Mutating a minibinder against a bacterial 4,5-dioxygenase

The starting design is an 88-residue minibinder that lies against a bacterial 4,5-dioxygenase.

Target sequence: MTVVFHNIAVIRGYRAHVCFDPSTRATALAVRQALTGCFAVQVGVFHDGPGGPHSSGSFQLGFTPGQFDHVVPWLMLNRQGLDVLVHPLTGDEAGDHVHRAMWLGTPQPLDIDFLRSLPAAAAARSESQPALLTQDSCND

Starting binder: IRDVRRTRRELERLFRRRRMQVVVDRRPRAVVWNVFPPRAKSRDTYVQVYLSRDNVYISQSPITDDEESRQISRVHSEAVRILEKHMQ

This is the structural model for those sequences.
Amino acid sequence: MTVVFHNIAVIRGYRAHVCFDPSTRATALAVRQALTGCFAVQVGVFHDGPGGPHSSGSFQLGFTPGQFDHVVPWLMLNRQGLDVLVHPLTGDEAGDHVHRAMWLGTPQPLDIDFLRSLPAAAAARSESQPALLTQDSCND
Amino acid sequence: IRDVRRTRRELERLFRRRRMQVVVDRRPRAVVWNVFPPRAKSRDTYVQVYLSRDNVYISQSPITDDEESRQISRVHSEAVRILEKHMQ
């Protein structure tokens, strides 16, 4: 039996997804404000309902490996009962959410098929149109 | 998303204003942009935006300490602002 272990240096960053519902929305806003006040993180869209792979409200945070041991413990203490998905960024979006994820609190359902449907930016893509943005619009 | 067409126009105007390289995947009910820094030689630094009437998703490549990553982070922040404006 051969077991293969990967070097953690393949992890280039992390993303956290803070989940909520209408009854906890105000709590989610407070957590977002407090966390961004403490750390320089990349903040994604605040979804009041389904968004991306999530079936209810969520927002995401992007941070570096150097920030992991500050951001994640802060969430362990301060998530205010919200369920939080934390996963690495390895280049495999769906696998990062399924195989390499951890949850603070109760795991929430994810639409993995949505994630698998996204074109890989780094991988060879089949056919793509040239950028529409090389043309000016008359209505600019 | 209340106005998908306007949201798409604003996102495309942002990418043009920032001189980004853009690869577009047009689907029957959605558009996906893969957005790269100007003059990028590789596709390792990017932001991806998924837009449909019923779903929005934005993700960014890992943050690094270089000019390309700063350009992409700026575009990510501006795209988030555009998306949130049209979500409620």
């Amino acid at each position: 039996m051969t077991v293969v272990f990967h070097n953690i240096a393949v992890i280039r960053g992390y993303r956290a997804h803070v989940c909520f519902d209408p009854s906890t929305r105000a709590t989610a806003l407070a957590v977002r404000q407090a966390l961004t006040g403490c750390f320089a993180v990349q903040v994604g869209v605040f979804h009041d309902g389904p968004g991306g792979p999530h079936s209810s409200g969520s927002f995401q945070l992007g941070f570096t490996p150097g920030q992991f041991d500050h951001v994640v413990p802060w969430l362990m203490l301060n998530r205010q009962g919200l369920d939080v998905l934390v996963h690495p960024l390895t280049g495999d979006e769906a696998g990062d959410h399924v195989h390499r994820a951890m949850w603070l609190g109760t795991p929430q359902p994810l639409d993995i098929d949505f994630l698998r449907s996204l074109p890989a930016a780094a991988a060879a893509r089949s056919e793509s149109q040239p950028a529409l943005l090389t043309q000016d619009s008359c209505n600019d | 998303i209340r106005d998908v067409r306007r949201t798409r126009r604003e996102l495309e105007r942002l990418f043009r204003r920032r001189r980004m390289q853009v690869v577009v995947d047009r689907r029957p009910r959605a558009v996906v942009w893969n957005v790269f820094p100007p003059r990028a030689k590789s596709r390792d630094t990017y932001v991806q935006v998924y837009l449909s009437r019923d779903n929005v998703y934005i993700s960014q490549s890992p943050i690094t300490d270089d000019e390309e990553s700063r350009q992409i982070s700026r575009v990510h922040s501006e795209a988030v602002r555009i998306l949130e404006k049209h979500m409620q």

The binder's fourth strand makes backbone hydrogen bonds to target Gly52 and Arg15. Its second and third strands cover the target between Phe114 and Ala121, and its second helix runs along target Gln42 to His47.

All structures and outcomes here are computed: each verdict rests on a predicted interface, with no laboratory measurement behind it. Every mutant is built on the best design so far, called the baseline, and compared with it.

1. What does Phe15→Leu + Tyr50→Met do? Binder Phe15 has no steady partner, while Tyr50 rests on target Phe114 and Leu118. The mutant comes out behind in the prediction and is dropped. Met50 keeps both partners, but binder Asn55 stops packing on target Gly52, and binder Tyr57 loses target Leu115. A flexible methionine may support its neighbours less well than a ring, though Leu15 could also be responsible.

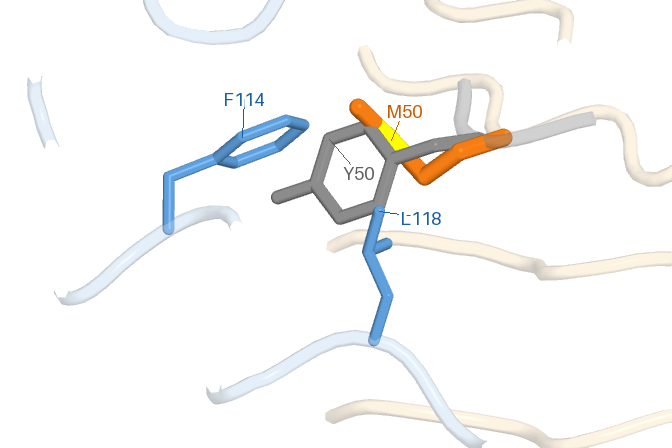
Tyr50→Met beside target Phe114 and Leu118, with the old side chain gray, the new one orange and target residues blue. Only one of the repeated predictions is pictured each time, with dashes for its possible hydrogen bonds; the description keeps to bonds found in a majority of the models.

2. How does Val24→Asn + Asn55→Leu fare? Binder Val24 grazes target Ser128 and Gln129; Asn55 lies on target Gly51 and Gly52, hydrogen bonding to the latter's backbone. The modelled interface deteriorates sharply, so the baseline stays. Leu55 packs on target Pro50, both glycines and Phe114, but cannot make that hydrogen bond. Its loss is a plausible cause, as is placing asparagine, a poor strand former, at 24.

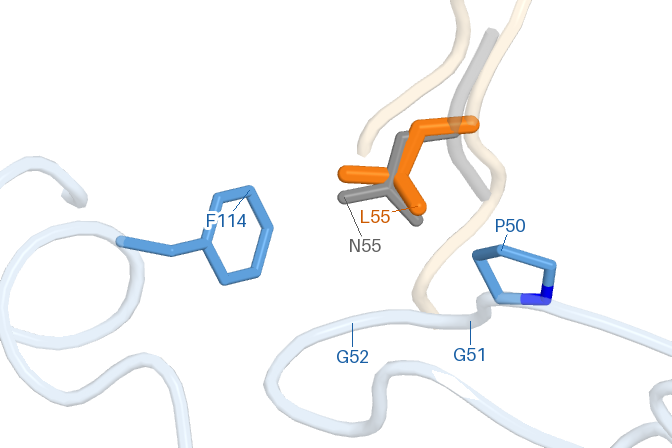
Asn55→Leu with target Pro50, Gly51, Gly52 and Phe114.

3. What follows from Val23→Gly + Tyr46→Ile? Binder Val23 brushes target Arg125 and Gln129, and Tyr46 sits on target Ala121. The pair is predicted to boost binding and becomes the baseline. Gly23 has no steady contact, and Ile46 keeps Ala121. Elsewhere, binder Pro62 leaves target Leu89, while binder Ile63 gains backbone hydrogen bonding with target Arg12 and packs on target Gly62 and Phe63. Smaller side chains may let the binder settle differently, but neither mutation is tested alone.

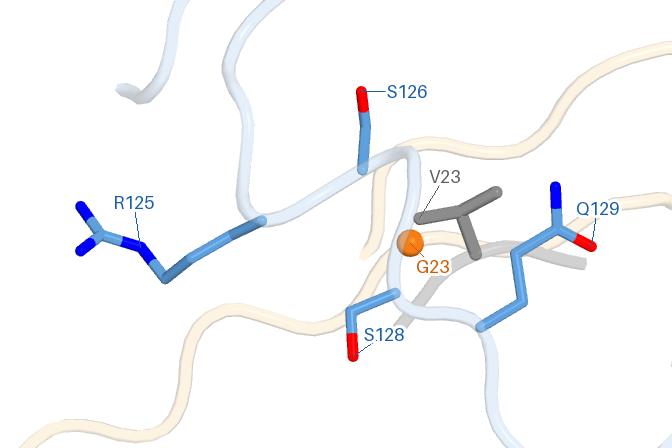
Val23→Gly near target Arg125, Ser126, Ser128 and Gln129.

4. What is the effect of Gln21→Tyr + Ser73→Tyr? The original binder residues only skim target Leu132 and Gln42, respectively. The prediction hardly moves, and the mutant is set aside. Tyr21 packs on target Gln129 and Pro130, and Tyr73 on Gln42, while binder Tyr50 loses target Leu118. The added packing may be too peripheral to matter.

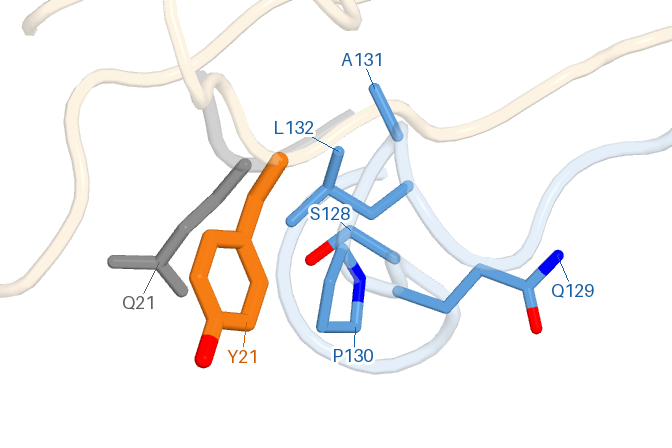
Gln21→Tyr beside the target stretch from Ser128 to Leu132.

5. Does Asp44→Met + Glu84→Gln change anything? Binder Asp44 just reaches target Arg12; Glu84 packs on target Val45 and hydrogen bonds to the backbone of Phe46. The pair is predicted to be harmless but no help, leaving the baseline in place. Met44 grazes target Thr90 and Gly91. Gln84 shifts its packing to Phe46 and keeps the hydrogen bond, suggesting that this contact needs no charge.

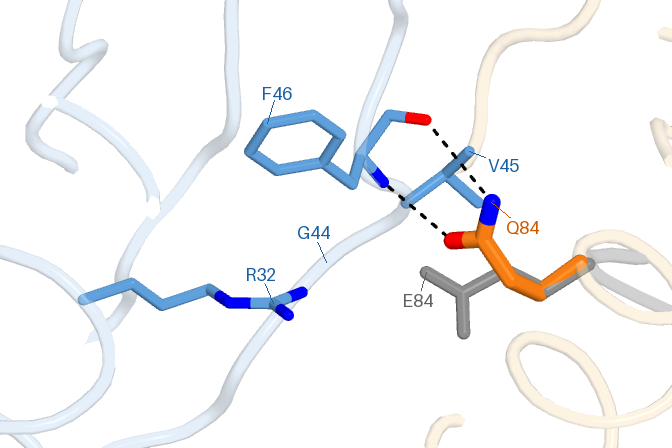
Glu84→Gln with target Arg32, Gly44, Val45 and Phe46.

6. Where does Arg16→Phe + Tyr50→Phe lead? Binder Arg16 lies on target Leu133, and Tyr50 on target Phe114 and Leu118. This mutant comes out level and is not kept. Phe16 finds no steady partner, whereas Phe50 retains both of tyrosine's. The hydroxyl at 50 appears dispensable, as expected for a contact with nonpolar side chains.

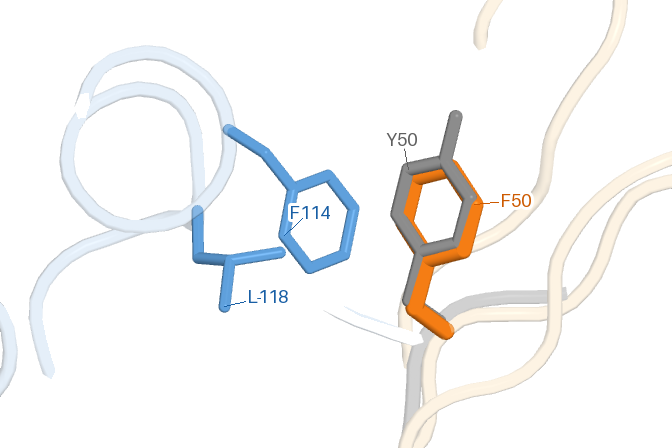
Tyr50→Phe against target Phe114 and Leu118.

7. What about Arg16→Trp + Gln21→Asn? Binder Arg16 packs on target Leu133, and Gln21 lightly touches target Leu132. Predicted binding is essentially unchanged, as is the baseline. Neither replacement holds a steady contact, though binder Asp44 gains a salt bridge to target Arg12. The lost contacts probably contribute little.

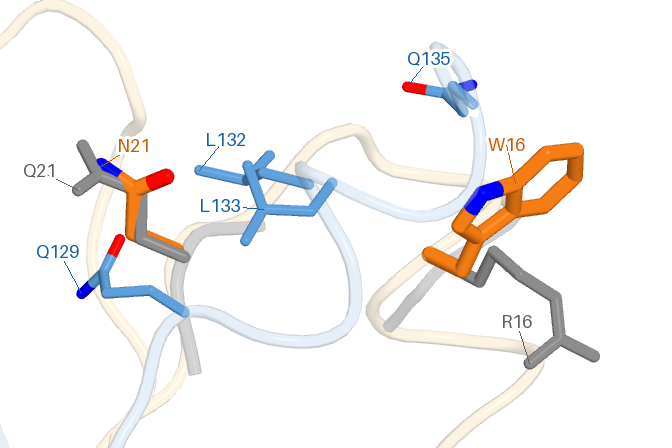
Arg16→Trp + Gln21→Asn near target Gln129, Leu132, Leu133 and Gln135.

8. How does the model respond to Phe36→Leu + Gln88→His? In the baseline, binder Phe36 has no steady partner and Gln88 only brushes target Asp48. The modelled interface holds about even, and the mutant is passed over. Neither new residue engages the target consistently, so there seems to be little at stake in these swaps.

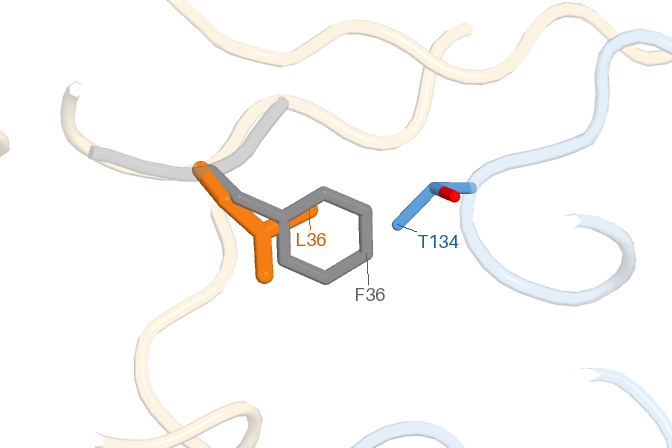
Phe36→Leu near target Thr134, with the old binder laid onto the new pose.

9. What happens with Arg16→Leu + Val32→Ala? Binder Arg16 meets target Leu133, and Val32 meets target Pro119. The prediction is a tie, so the baseline stands. Leu16 lets go of Leu133, but Ala32 still reaches Pro119. A methyl group apparently suffices against this proline ring.

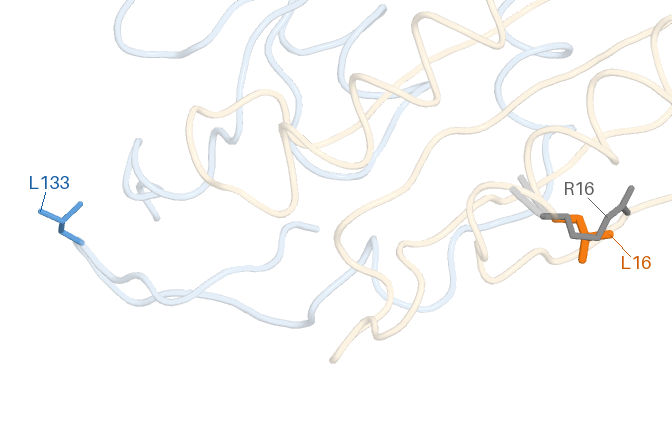
Arg16→Leu near target Leu133.

10. How does Asn34→Tyr + His76→Phe compare? Binder Asn34 grazes target Pro119, while His76 packs on and hydrogen bonds to target Gln42. The mutant is neither ahead nor behind in the prediction and goes no further. Tyr34 packs on target Pro119 and Ala124. Phe76 gives up the hydrogen bond but covers target Gln42 and Gly44, so added packing may offset the polar loss.

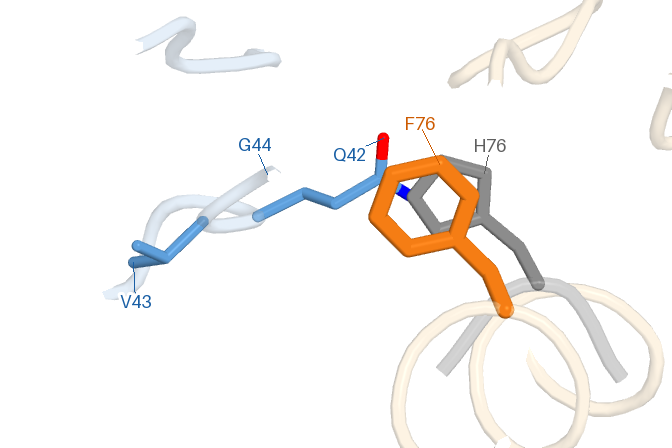
His76→Phe beside target Gln42, Val43 and Gly44.

11. What comes of Arg19→Leu + Phe36→Trp? Neither binder position has a steady target contact beforehand. The mutations are predicted to make little difference and are left out. Leu19 remains unengaged, while the larger Trp36 reaches target Ala124. An alanine offers little surface, which may explain the lack of benefit.

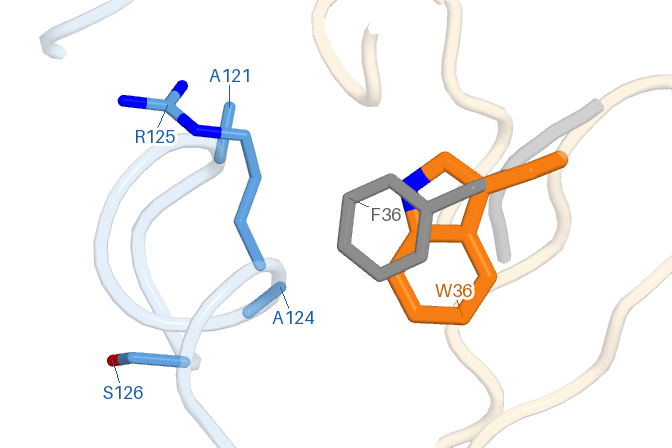
Phe36→Trp near target Ala121, Ala124, Arg125 and Ser126.

12. Does Gln48→Tyr + Val56→Ile shift the prediction? Binder Gln48 hydrogen bonds to the backbone of target Pro119, and Val56 pairs its backbone with target Gly52. Modelled binding stays much the same, and the baseline is retained. Both bonds survive. Tyr48 also bonds to the backbone of target Ala121 and packs on it and Pro119, while Ile56 reaches target Val45 and His47. The contacts do not explain why these additions bring no gain.

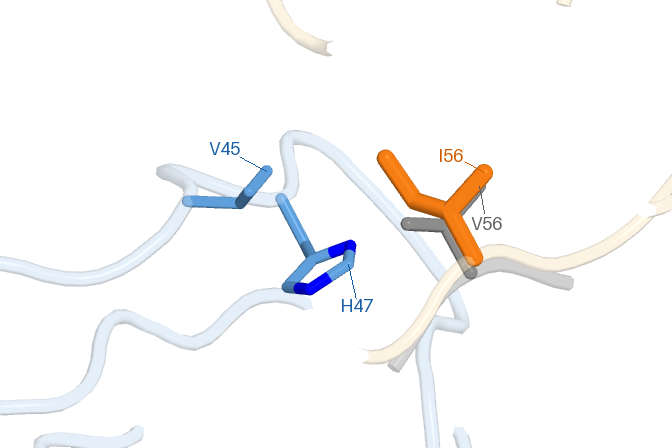
Val56→Ile with target Val45 and His47.

13. What does Gln21→Met + Tyr57→Glu bring? Binder Gln21 skims target Leu132. Tyr57 packs on target Gly52, Pro53, Phe114, Leu115 and Leu118, and hydrogen bonds to target Glu93. The pair is predicted to be neutral and is not adopted. Glu57 keeps Gly52 and Phe114 and bonds to target Gln60, while Met21 packs along target Pro130 to Leu132. These new contacts may compensate for the missing ring.

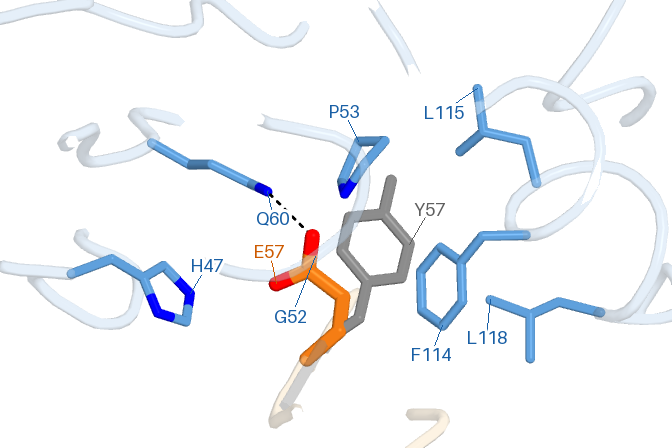
Tyr57→Glu among target His47, Gly52, Pro53, Gln60, Phe114, Leu115 and Leu118.

14. How does Arg17→Lys + Asp65→Glu turn out? Binder Arg17 has no steady partner, and Asp65 just brushes target Thr64. The modelled interface is about as good as before, so the baseline continues. Lys17 stays unengaged, and the longer Glu65 packs on Thr64. Both swaps preserve charge, which probably limits their effect.

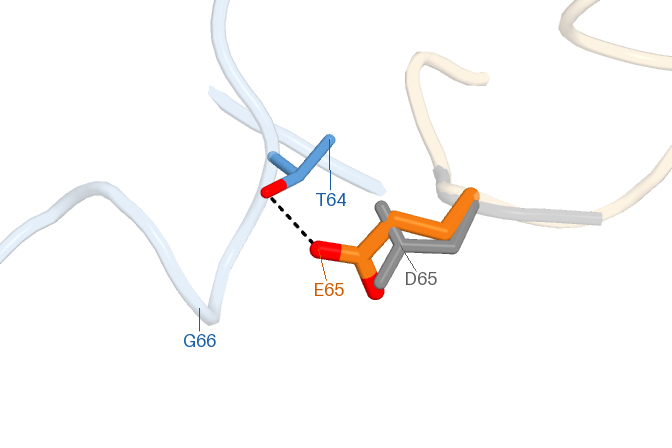
Asp65→Glu near target Thr64 and Gly66.

15. What results from Tyr57→Trp + Ser61→Tyr? Binder Tyr57 lies among target Gly52, Pro53, Phe114, Leu115 and Leu118 and bonds to Glu93; Ser61 grazes target Leu89. The mutant comes out ahead in the prediction and takes over as baseline. Trp57 gives up Glu93 and the leucines but adds target His17, His47, Gly51, His54 and Gln60. Tyr61 spreads across target Arg12, Leu89, Thr90 and Gly91. The larger rings probably fill space left open before, although their separate shares are unknown.

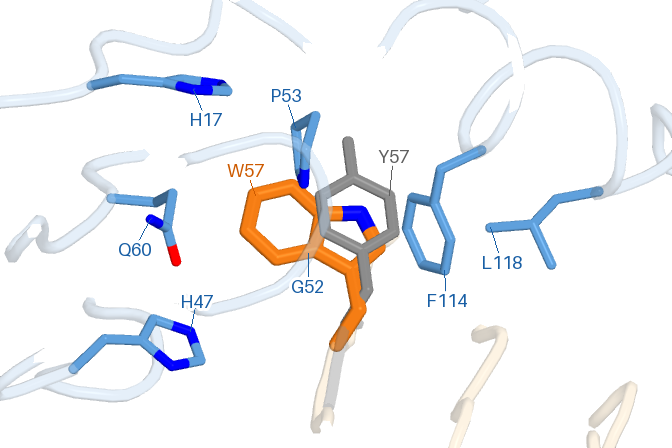
Tyr57→Trp among target His17, His47, Gly52, Pro53, Gln60, Phe114 and Leu118.

16. What does Arg19→Tyr + Tyr61→Phe do? Binder Arg19 lightly touches target Leu132, and Tyr61 covers target Arg12 and Leu89 to Gly91. The prediction shows no clear change, and the baseline holds. Tyr19 merely brushes target Gln135. Phe61 keeps all of tyrosine's partners, suggesting that the ring does the packing without needing a hydroxyl.

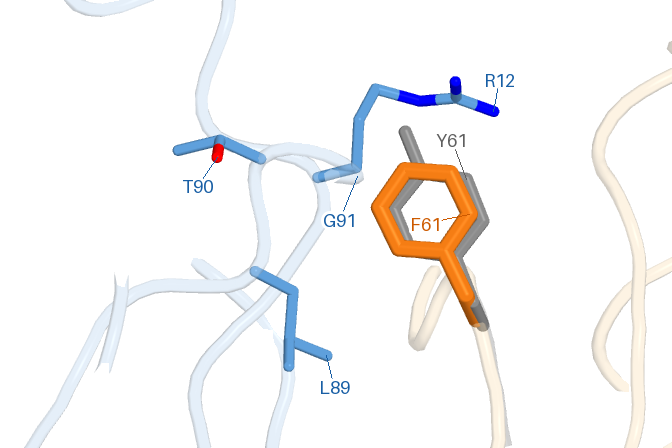
Tyr61→Phe against target Arg12, Leu89, Thr90 and Gly91.

The best design overall is mutant 15, carrying Val23→Gly + Tyr46→Ile + Tyr57→Trp + Ser61→Tyr. It comes out far ahead of the start in the prediction, with a confidently modelled interface.

Final binder: IRDVRRTRRELERLFRRRRMQVGVDRRPRAVVWNVFPPRAKSRDTIVQVYLSRDNVWISQYPITDDEESRQISRVHSEAVRILEKHMQ

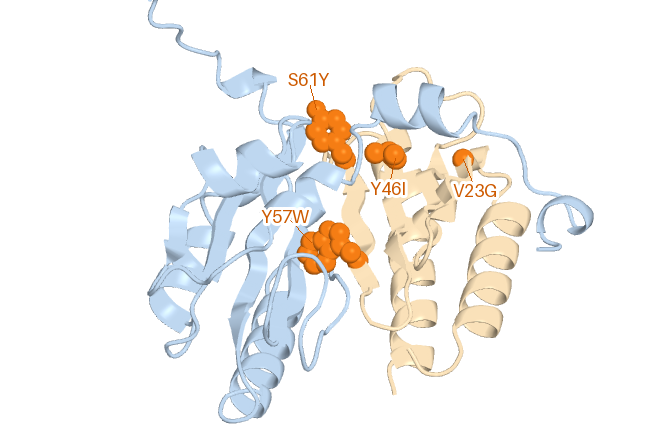
The final complex, with the target pale blue, the binder pale orange and side chains that differ from the start as orange spheres.

For this target, the predictions favor an interface centred on the binder's fourth strand and its flanking loops. Binder Val56, Gln60 and Ile63 supply backbone hydrogen bonds to target Gly52, Arg15 and Arg12. Large aromatic side chains are favored together: tryptophan at 57 among the target's histidines and Phe114, and tyrosine or phenylalanine at 61 over target Arg12 and Leu89 to Gly91.

Around that centre, the models favor asparagine at binder 55 for target Gly52, a ring at 50 for target Phe114, and Gly23 paired with Ile46. On the binder's second helix, nonpolar Val80, Leu83 and Met87 cover target Val45, while glutamate or glutamine at 84 bonds to the backbone of target Phe46.

The combinations to avoid are Phe15→Leu + Tyr50→Met and especially Val24→Asn + Asn55→Leu, both predicted to diminish binding. Extra bulk at binder 19, 21, 36 or 73 brings no predicted gain in the pairs tried, so a new contact is not enough to make a better design.